The target is a type III secretion system chaperone from Roseobacteraceae, or possibly one domain of it. Its site centres on a helical stretch that mixes hydrophobic and charged side chains, flanked by a glycine-containing loop on one side and phenylalanines on the other. The binder is a 68-residue minibinder with four strands and a helix.

Target sequence: MTFNDTLTMLIRAFDLTQAEALDSGEMVYSFGGDQPFGAMAFPNDTLRLHVPLAVEASEELALSRLLEANCLGVETGSARIAQNPDGAGLAMIDFIVLDGLDVDQLQLRIIDLLLYADFWDTQGAEILWQGAPVMPDFSDMTTIRV

Starting binder: MRQYRFLIEDTEERRRFLEVREEDGRVFARSIIEFADGSVEEQEWEVQSKPGARAILALVDAALERER

Computed backbone of the complex, before any changes:
């Protein structure tokens, strides 16, 4: 399945509305006019999907937590969280190789992407702030040595 | 209540299932990851975005229609 065939199928099957073309060449679409996502062709029949996130993370601890989430893959599904260039915020990004992929598998990857984007925009914020280390009070634990 | 379970990933490193559940207009996700060493990670959350929930259910319904 080629990128153009895949994109045509998605637009038709899911009533996607093109919202805007970005300066990067990425095309932004939406489900029902209100759930945005971006799609871009990459070499070797690879589709890059991009869902913008409303959650913001600029503090070093929060960014470190995002790197950990990307490393383990437990809290991001098949995708990863990335910081867009030029201060455009955070996004969930997935790269999907289309060779050998059927439409049902592609749909499941998109469902997965949207579910985790919602997780990070709503409940994932607690993970970012709760990731701060809790330092024990060593003043009570100091041992006096001879 | 409607509940659907999908096998999303099946590799040497892990097997991952995604469950989508609709109950009284609320949508829930459950992710289950089985690792090669036998450990299991599980997460559940409620989809809070109304636009997101509508898109997710539309995608699920479309996938189920093709399995008929």
């Amino acid at each position: 399945m080629t990128f153009n065939d895949t994109l045509t199928m998605l637009i038709r099957a899911f009533d996607l509305t093109q919202a805007e073309a970005l300066d990067s060449g990425e095309m932004v679409y939406s489900f029902g006019g209100d759930q945005p996502f971006g799609a871009m062709a990459f070499p070797n029949d690879t589709l890059r999907l991009h869902v913008p996130l409303a959650v913001e993370a600029s503090e070093e601890l929060a960014l470190s937590r995002l790197l950990e989430a990307n490393c383990l893959g437990v809290e991001t599904g098949s995708a990863r969280i990335a910081q867009n260039p030029d201060g455009a915020g955070l996004a969930m990004i997935d790269f999907i190789v289309l060779d050998g992929l059927d439409v049902d598998q592609l749909q499941l990857r998109i469902i997965d992407l949207l579910l985790y984007a919602d997780f990070w925009d709503t409940q994932g914020a607690e993970i970012l702030w709760q990731g701060a280390p809790v330092m024990p009070d060593f003043s009570d634990m100091t041992t006096i040595r001879v | 209540m409607r509940q659907y379970r999908f096998l999303i990933e099946d590799t040497e490193e892990r097997r991952r299932f995604l469950e989508v559940r609709e109950e009284d207009g609320r949508v829930f996700a459950r992710s289950i990851i089985e690792f090669a060493d036998g450990s299991v990670e599980e997460q559940e959350w409620e989809v809070q975005s109304k636009p997101g929930a509508r898109a997710i259910l539309a995608l699920v319904d479309a996938a189920l229609e093709r399995e008929r």

Every structure and outcome here is computed, and nothing has been measured. Each mutant is built from, and compared with, the best design so far, called the incumbent. Substitutions are always in the binder.

## Mutant 1: four positions

Problem: Arginine 16 to valine, valine 47 to histidine, alanine 55 to glutamine and alanine 63 to glutamine arrive together. Arg16 contacts target Gly77, Ser78 and Asp112, Val47 touches Asp118, Ala55 touches Phe31 and Gln35, and Ala63 grazes Asp104 and Gln107. What follows?

Solution: Predicted affinity falls steeply, and no reliable pose emerges. With four simultaneous changes, none can be singled out.

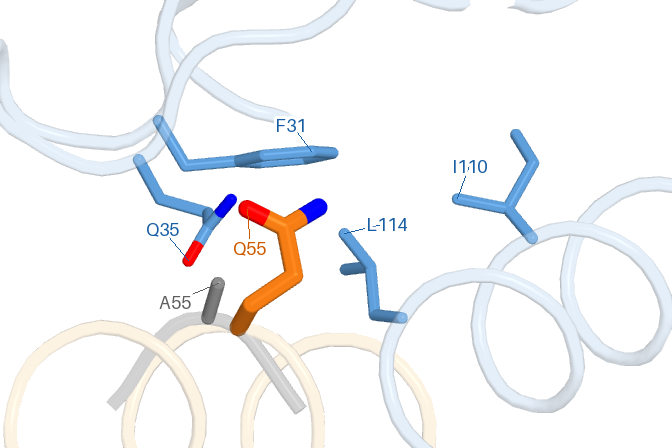
Alanine 55 to glutamine, overlaid on the earlier pose near target Phe31 and Gln35, with the old side chain gray, the new one orange and target residues blue. Dashes in these pictures mark polar contacts in a single prediction; the text counts only contacts that most of the models share.

## Mutant 2: position 49

Problem: Loop residue Ser49 hydrogen-bonds through its backbone to target Asp118. What does serine 49 to glutamate do?

Solution: It brings a large fall in predicted affinity, with no convincing placement. The new carboxylate probably repels Asp118.

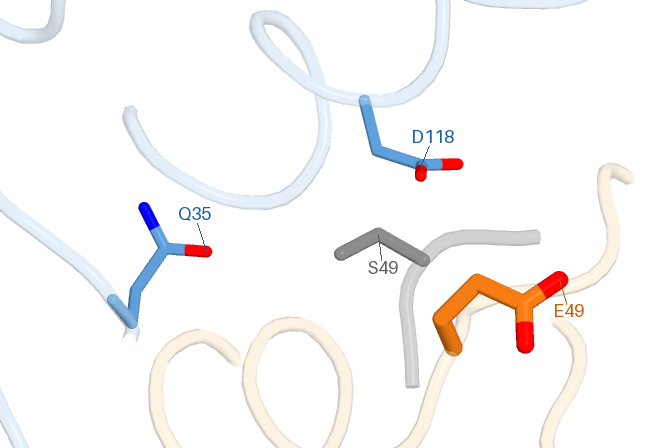
Serine 49 to glutamate, overlaid on the earlier pose near target Gln35 and Asp118.

## Mutant 3: position 47

Problem: Val47 rests against target Asp118. How does valine 47 to histidine fare alone?

Solution: Predicted affinity falls. The binder adopts a different pose, in which His47 has no stable partner. A larger, polar ring may fit poorly here.

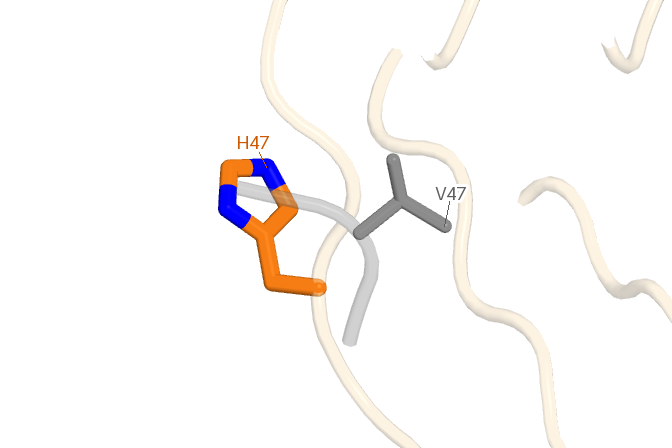
Valine 47 to histidine, with the old binder overlaid on the new pose and no target residue near enough to draw.

## Mutant 4: position 16

Problem: Arg16, on the second strand, touches target Gly77, hydrogen-bonds to Ser78 and forms a salt bridge with Asp112. What comes of arginine 16 to phenylalanine?

Solution: Predicted affinity rises sharply, giving a new incumbent. Phe16 lies against target Gly77, Asp112 and Tyr116. The pose shifts: binder Ile8 reaches Asp112 and Ser31 bonds to the Val74 backbone, while Leu18, Ala29 and Trp45 lose contacts with target Leu115. Removing the long, charged arginine may let the sheet settle differently.

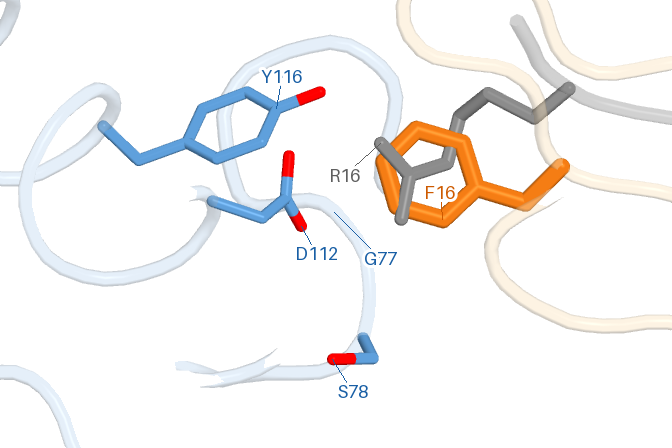
Arginine 16 to phenylalanine beside target Gly77, Ser78, Asp112 and Tyr116.

## Mutant 5: position 35

Problem: Binder Phe35 sits against target Leu72. What happens with phenylalanine 35 to tyrosine?

Solution: The pose becomes uncertain and predicted affinity falls a long way. The added hydroxyl may lack room or a partner beside this loop.

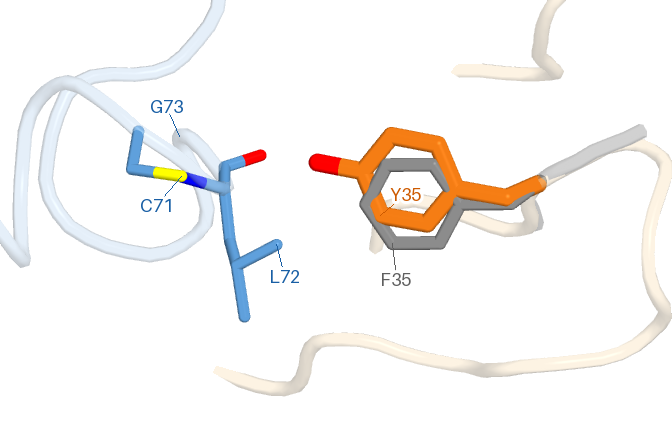
Phenylalanine 35 to tyrosine, overlaid on the earlier pose near target Cys71, Leu72 and Gly73.

## Mutant 6: position 35 again

Problem: At the same contact with target Leu72, what about phenylalanine 35 to valine?

Solution: Predicted affinity falls, though less far. Val35 makes no lasting contact, and binder Ile8 loses target Asp112. Valine is presumably too short, so this position appears to need both reach and a nonpolar tip.

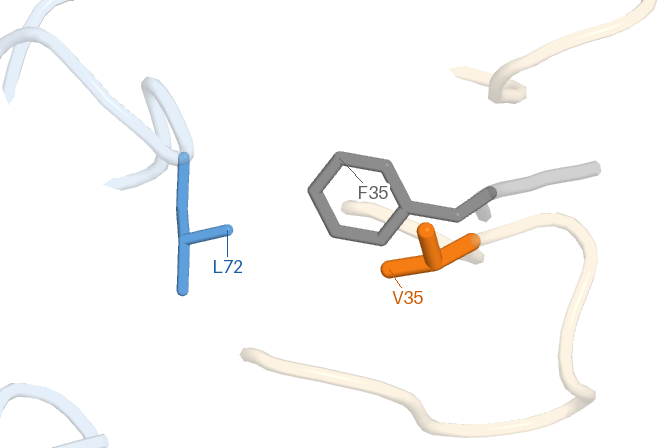
Phenylalanine 35 to valine beside target Leu72.

## Mutant 7: position 14

Problem: Binder Arg14 hydrogen-bonds to the backbone of target Gly77. What is the effect of arginine 14 to leucine?

Solution: A steep fall in predicted affinity leaves no dependable pose. Leucine's side chain cannot donate a hydrogen bond to the loop, which may be the reason.

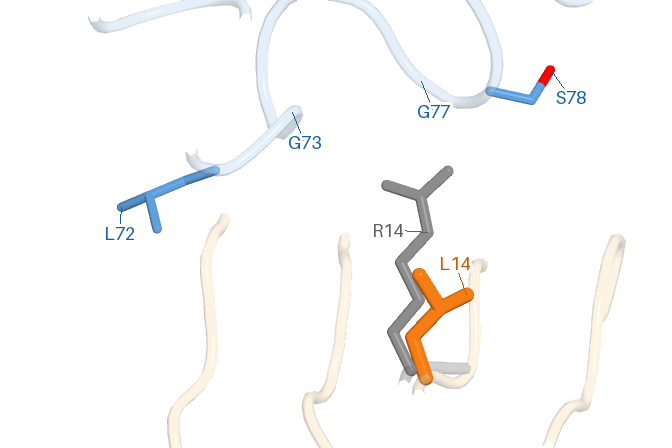
Arginine 14 to leucine, overlaid on the earlier pose near target Leu72, Gly73, Gly77 and Ser78.

## Mutant 8: strand, loop and helix

Problem: Take glutamine 43 to arginine, glutamine 48 to asparagine, glycine 52 to leucine and alanine 55 to leucine. Gln43 touches target Phe119, Gln48 meets Asp118 and Thr122, Gly52 skims Phe31 and Leu115, and Ala55 touches Phe31 and Ile111. Which way does the prediction go?

Solution: Predicted affinity rises, and all four pass into the new incumbent. Arg43 adds target Val74 and a salt bridge with Glu75, while Asn48 keeps the old contacts. Leu52 covers target Phe31, Leu114 and Leu115, and Leu55 adds Phe14. Binder Leu18, Ala29 and Trp45 regain their Leu115 contacts, though a few others lapse. Fuller hydrophobic packing and charge pairing are both plausible causes, but neither is isolated.

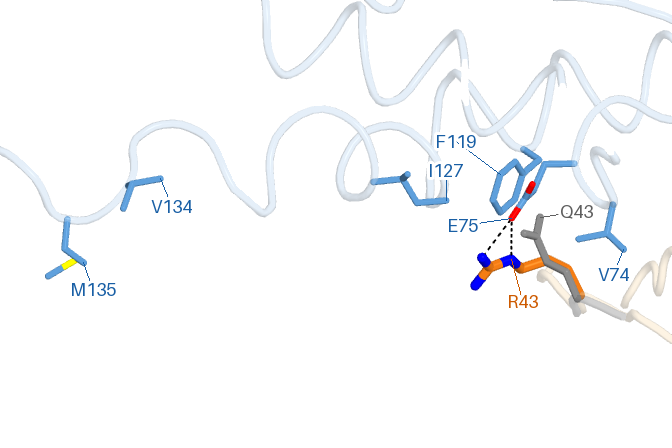
Glutamine 43 to arginine beside target Val74, Glu75 and Phe119.

## Mutant 9: position 47 again

Problem: Val47 now leans on target Leu115. How does valine 47 to asparagine compare?

Solution: Predicted affinity falls heavily, and the binder cannot be placed with confidence. Asparagine is close to valine in size, so, taken with histidine, the result suggests that polarity is unwelcome here.

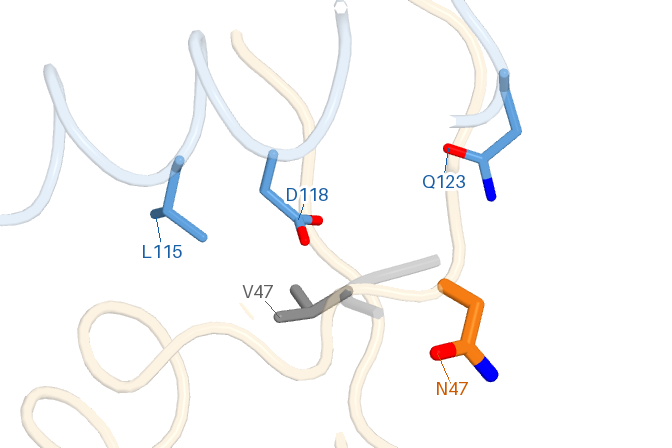
Valine 47 to asparagine, overlaid on the earlier pose near target Leu115, Asp118 and Gln123.

## Mutant 10: position 45

Problem: Trp45 contacts target Leu115, Tyr116 and Phe119 and hydrogen-bonds to the Leu115 backbone. Where does tryptophan 45 to leucine lead?

Solution: To a fall in predicted affinity. Leu45 touches the same three residues but loses the hydrogen bond. Tryptophan's broad ring and its NH donor probably both contribute.

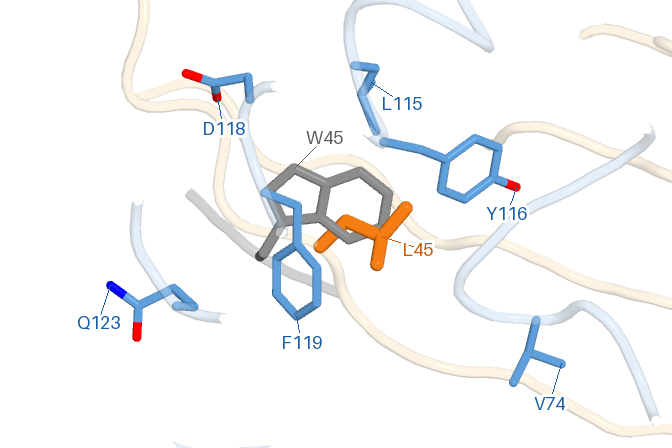
Tryptophan 45 to leucine among target Leu115, Tyr116 and Phe119.

## Mutant 11: position 56

Problem: On the binder's helix, Ile56 meets target Ile111. What does isoleucine 56 to tyrosine bring?

Solution: Predicted affinity falls sharply. Tyr56 adds target Leu115, but binder Trp45 loses its hydrogen bond and Leu59 leaves target Gln107 and Ile111. The ring seems to wedge its neighbours away.

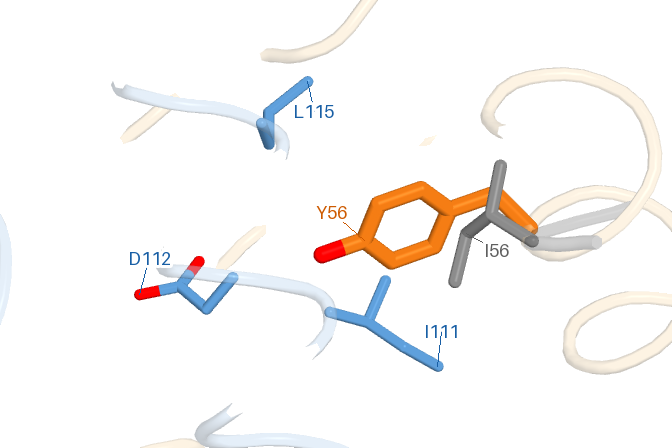
Isoleucine 56 to tyrosine beside target Ile111, Asp112 and Leu115.

## Mutant 12: first strand and helix

Problem: Consider glutamate 9 to glutamine, proline 51 to isoleucine, leucine 52 to isoleucine and leucine 59 to histidine. Glu9 pairs with target Arg109, Pro51 touches Phe31 and Gly32, Leu52 covers Phe31, Leu114 and Leu115, and Leu59 meets Gln107 and Ile111. What is the net effect?

Solution: Predicted affinity holds about level, and the incumbent stays. Gln9 loses the salt bridge, Ile51 keeps only target Phe31, Ile52 swaps Phe31 for Gln35, and His59 hydrogen-bonds to Gln107. Gains and losses may cancel.

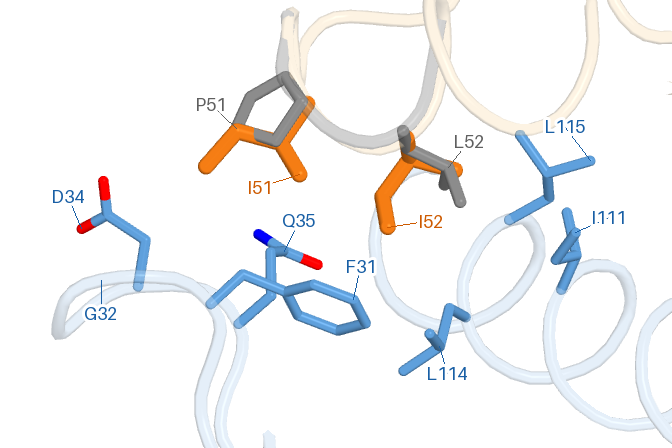
Leucine 52 to isoleucine and proline 51 to isoleucine near target Phe31, Gln35, Leu114 and Leu115.

## Mutant 13: two strands and helix

Problem: Next come phenylalanine 6 to tyrosine, arginine 43 to methionine, proline 51 to valine and leucine 52 to tryptophan. Phe6 touches target Leu108, Arg43 pairs with Glu75, and Pro51 and Leu52 share Phe31. How does this set fare?

Solution: Predicted affinity falls. Tyr6 keeps target Leu108, Met43 cannot form the salt bridge, Val51 moves to Asp34, and Trp52 loses Leu115. Binder Leu55 also leaves target Phe31 and Ile111. Lost charge pairing or a crowded helix could be responsible.

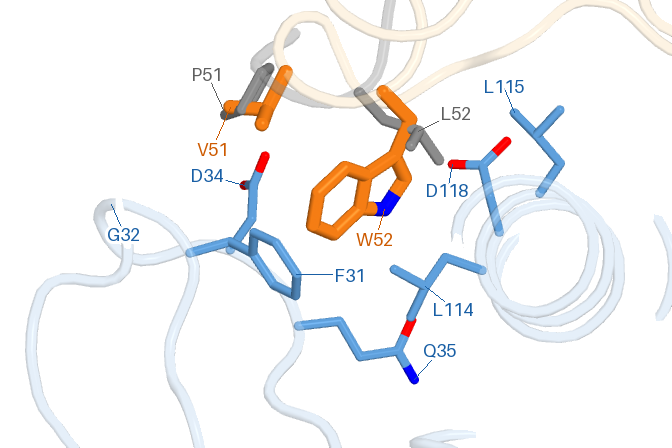
Leucine 52 to tryptophan and proline 51 to valine near target Phe31, Asp34, Leu114 and Leu115.

## Mutant 14: position 16 again

Problem: Phe16 now touches only target Gly77. What does phenylalanine 16 to serine do?

Solution: Predicted affinity is essentially unchanged, so Phe16 stays. Ser16 has no consistent contact, while binder Arg14 gains a bond to the target's Leu72 backbone. The earlier gain may owe more to removing arginine than to adding a ring.

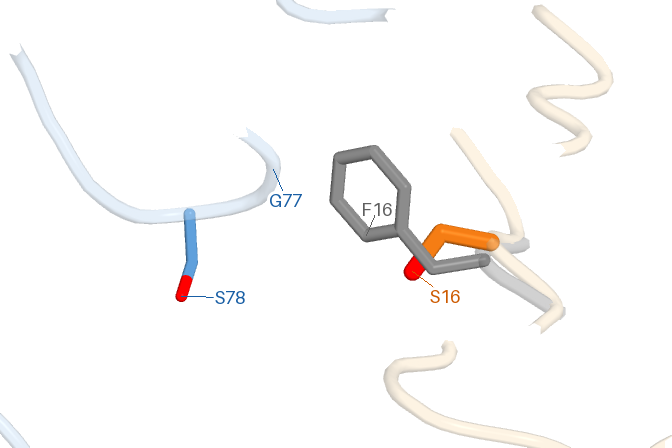
Phenylalanine 16 to serine beside target Gly77 and Ser78.

## Mutant 15: positions 8, 49, 55 and 59

Problem: This mutant has isoleucine 8 to valine, serine 49 to glycine, leucine 55 to arginine and leucine 59 to tyrosine. Ile8 touches target Leu108 and Asp112, Ser49 bonds to Asp118, Leu55 covers Phe14, Phe31 and Ile111, and Leu59 meets Gln107 and Ile111. What results?

Solution: Predicted affinity falls. Val8 and Gly49 keep their contacts, Arg55 bonds to the target's Phe14 backbone, and Tyr59 bonds to Gln107 but lacks Ile111. Binder Pro51 and Leu52 lose target Phe31. A charge in the hydrophobic patch is a suspect, though an unproven one.

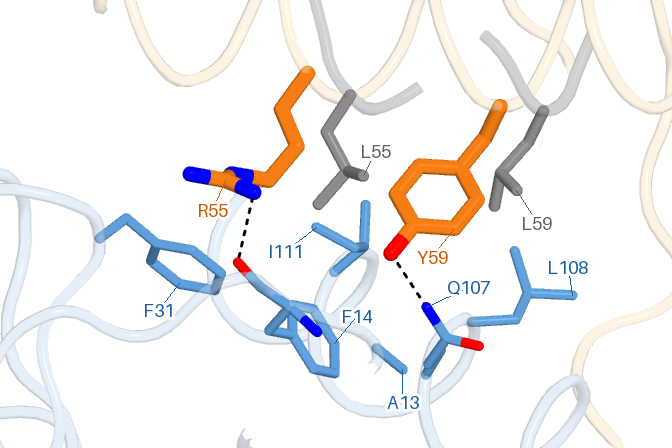
Leucine 55 to arginine and leucine 59 to tyrosine near target Phe14, Phe31, Gln107 and Ile111.

## Mutant 16: position 18

Problem: Leu18 touches target Leu115. What comes of leucine 18 to phenylalanine?

Solution: Predicted affinity hardly moves, and Leu18 is retained. Phe18 adds target Leu108, Ile111 and Asp112, but binder Val47 loses Leu115 and Leu59 loses Gln107. The new packing appears to come at its neighbours' expense.

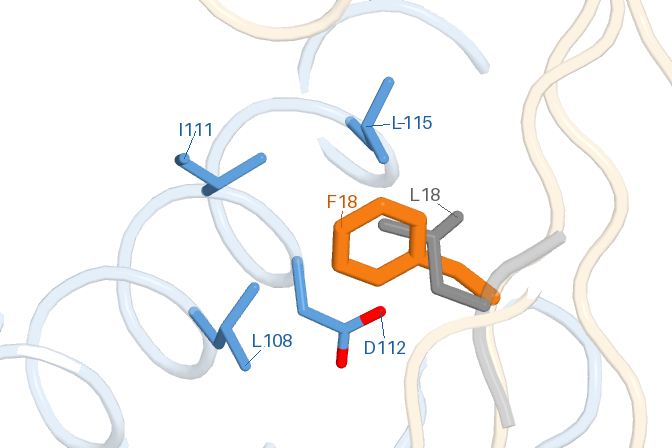
Leucine 18 to phenylalanine among target Leu108, Ile111, Asp112 and Leu115.

## Mutant 17: position 59

Problem: Leu59 lies against target Gln107 and Ile111. How does leucine 59 to tyrosine fare alone?

Solution: Predicted affinity rises, and this mutant becomes the incumbent. Tyr59 keeps both contacts and adds a hydrogen bond to Gln107, which likely suits this partly polar edge. Its benefit was apparently masked by the accompanying substitutions in mutant 15.

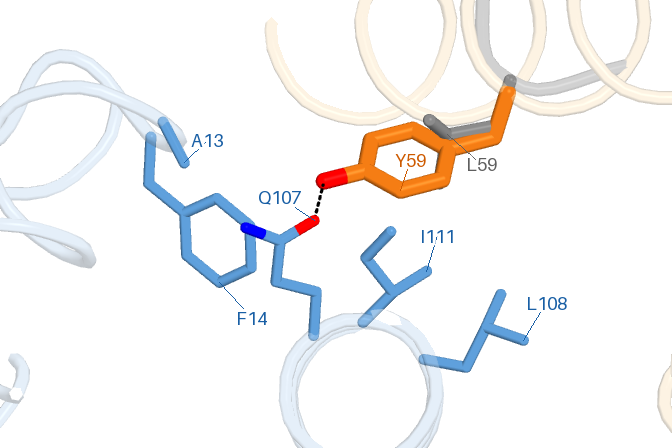
Leucine 59 to tyrosine beside target Gln107, Leu108 and Ile111.

## Mutant 18: positions 7, 18, 48 and 52

Problem: Combine leucine 7 to lysine, leucine 18 to arginine, asparagine 48 to glutamine and leucine 52 to aspartate. Leu7's backbone bonds to target Gln105, Leu18 touches Leu115, Asn48 meets Asp118 and Thr122, and Leu52 covers Phe31, Leu114 and Leu115. What happens?

Solution: Predicted affinity falls steeply and the pose shifts. Arg18 forms a salt bridge with target Asp112 and Gln48 keeps its contacts, but Lys7 loses the backbone bond and Asp52 has no stable partner. Charges replacing hydrophobic packing probably hurt, although the blame cannot be divided.

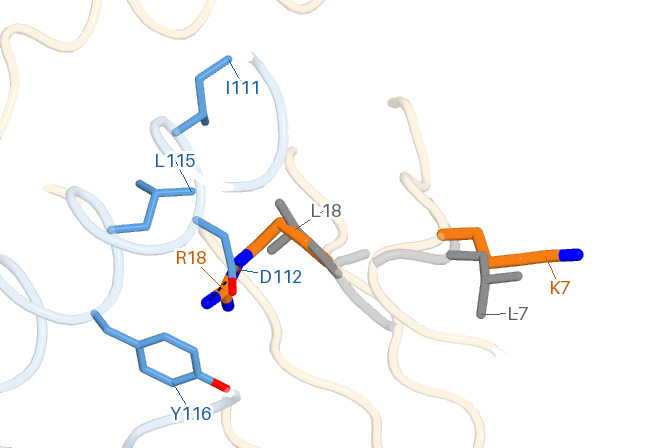
Leucine 18 to arginine and leucine 7 to lysine, with target Ile111, Asp112, Leu115 and Tyr116.

## The overall best

Mutant 17 is the best design, with a confidently modelled interface and predicted affinity far above the start. It carries Phe16, Arg43, Asn48, Leu52, Leu55 and Tyr59.

Final binder: MRQYRFLIEDTEERRFFLEVREEDGRVFARSIIEFADGSVEEREWEVNSKPLARLILAYVDAALERER

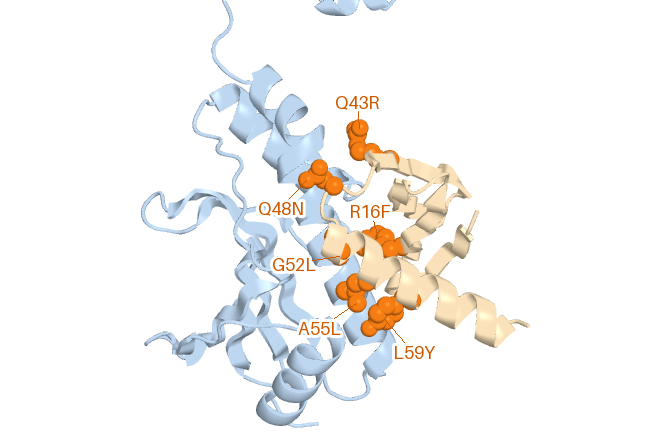
The final complex, with the target pale blue, the binder pale orange and the changed side chains as orange spheres.

## What this target wants

The predictions favor nonpolar cover for target Phe14, Phe31, Ile111, Leu114 and Leu115, supplied by binder Leu18, Val47, Leu52, Leu55 and Ile56. The two helix leucines arrive in a group, so their individual worth is uncertain. Two aromatic positions combine packing with a hydrogen bond: Trp45 at the target's Leu115 backbone and Tyr59 at Gln107.

Around the rim, the best model pairs binder Arg43 with target Glu75 and Glu9 with Arg109, and binder residues 48 and 49 hold Asp118 through their backbones. Binder Arg14 and Phe35 are favored over every replacement tried, even though neither is among the final model's main contacts. Position 16 accepts phenylalanine or serine.

The predictions disfavor arginine at binder position 16, polar side chains at 47, glutamate at 49 and tyrosine at 35 or 56. Less certainly, they disfavor charges at 18, 52 and 55. An added contact or salt bridge appears to help only when the surrounding packing survives.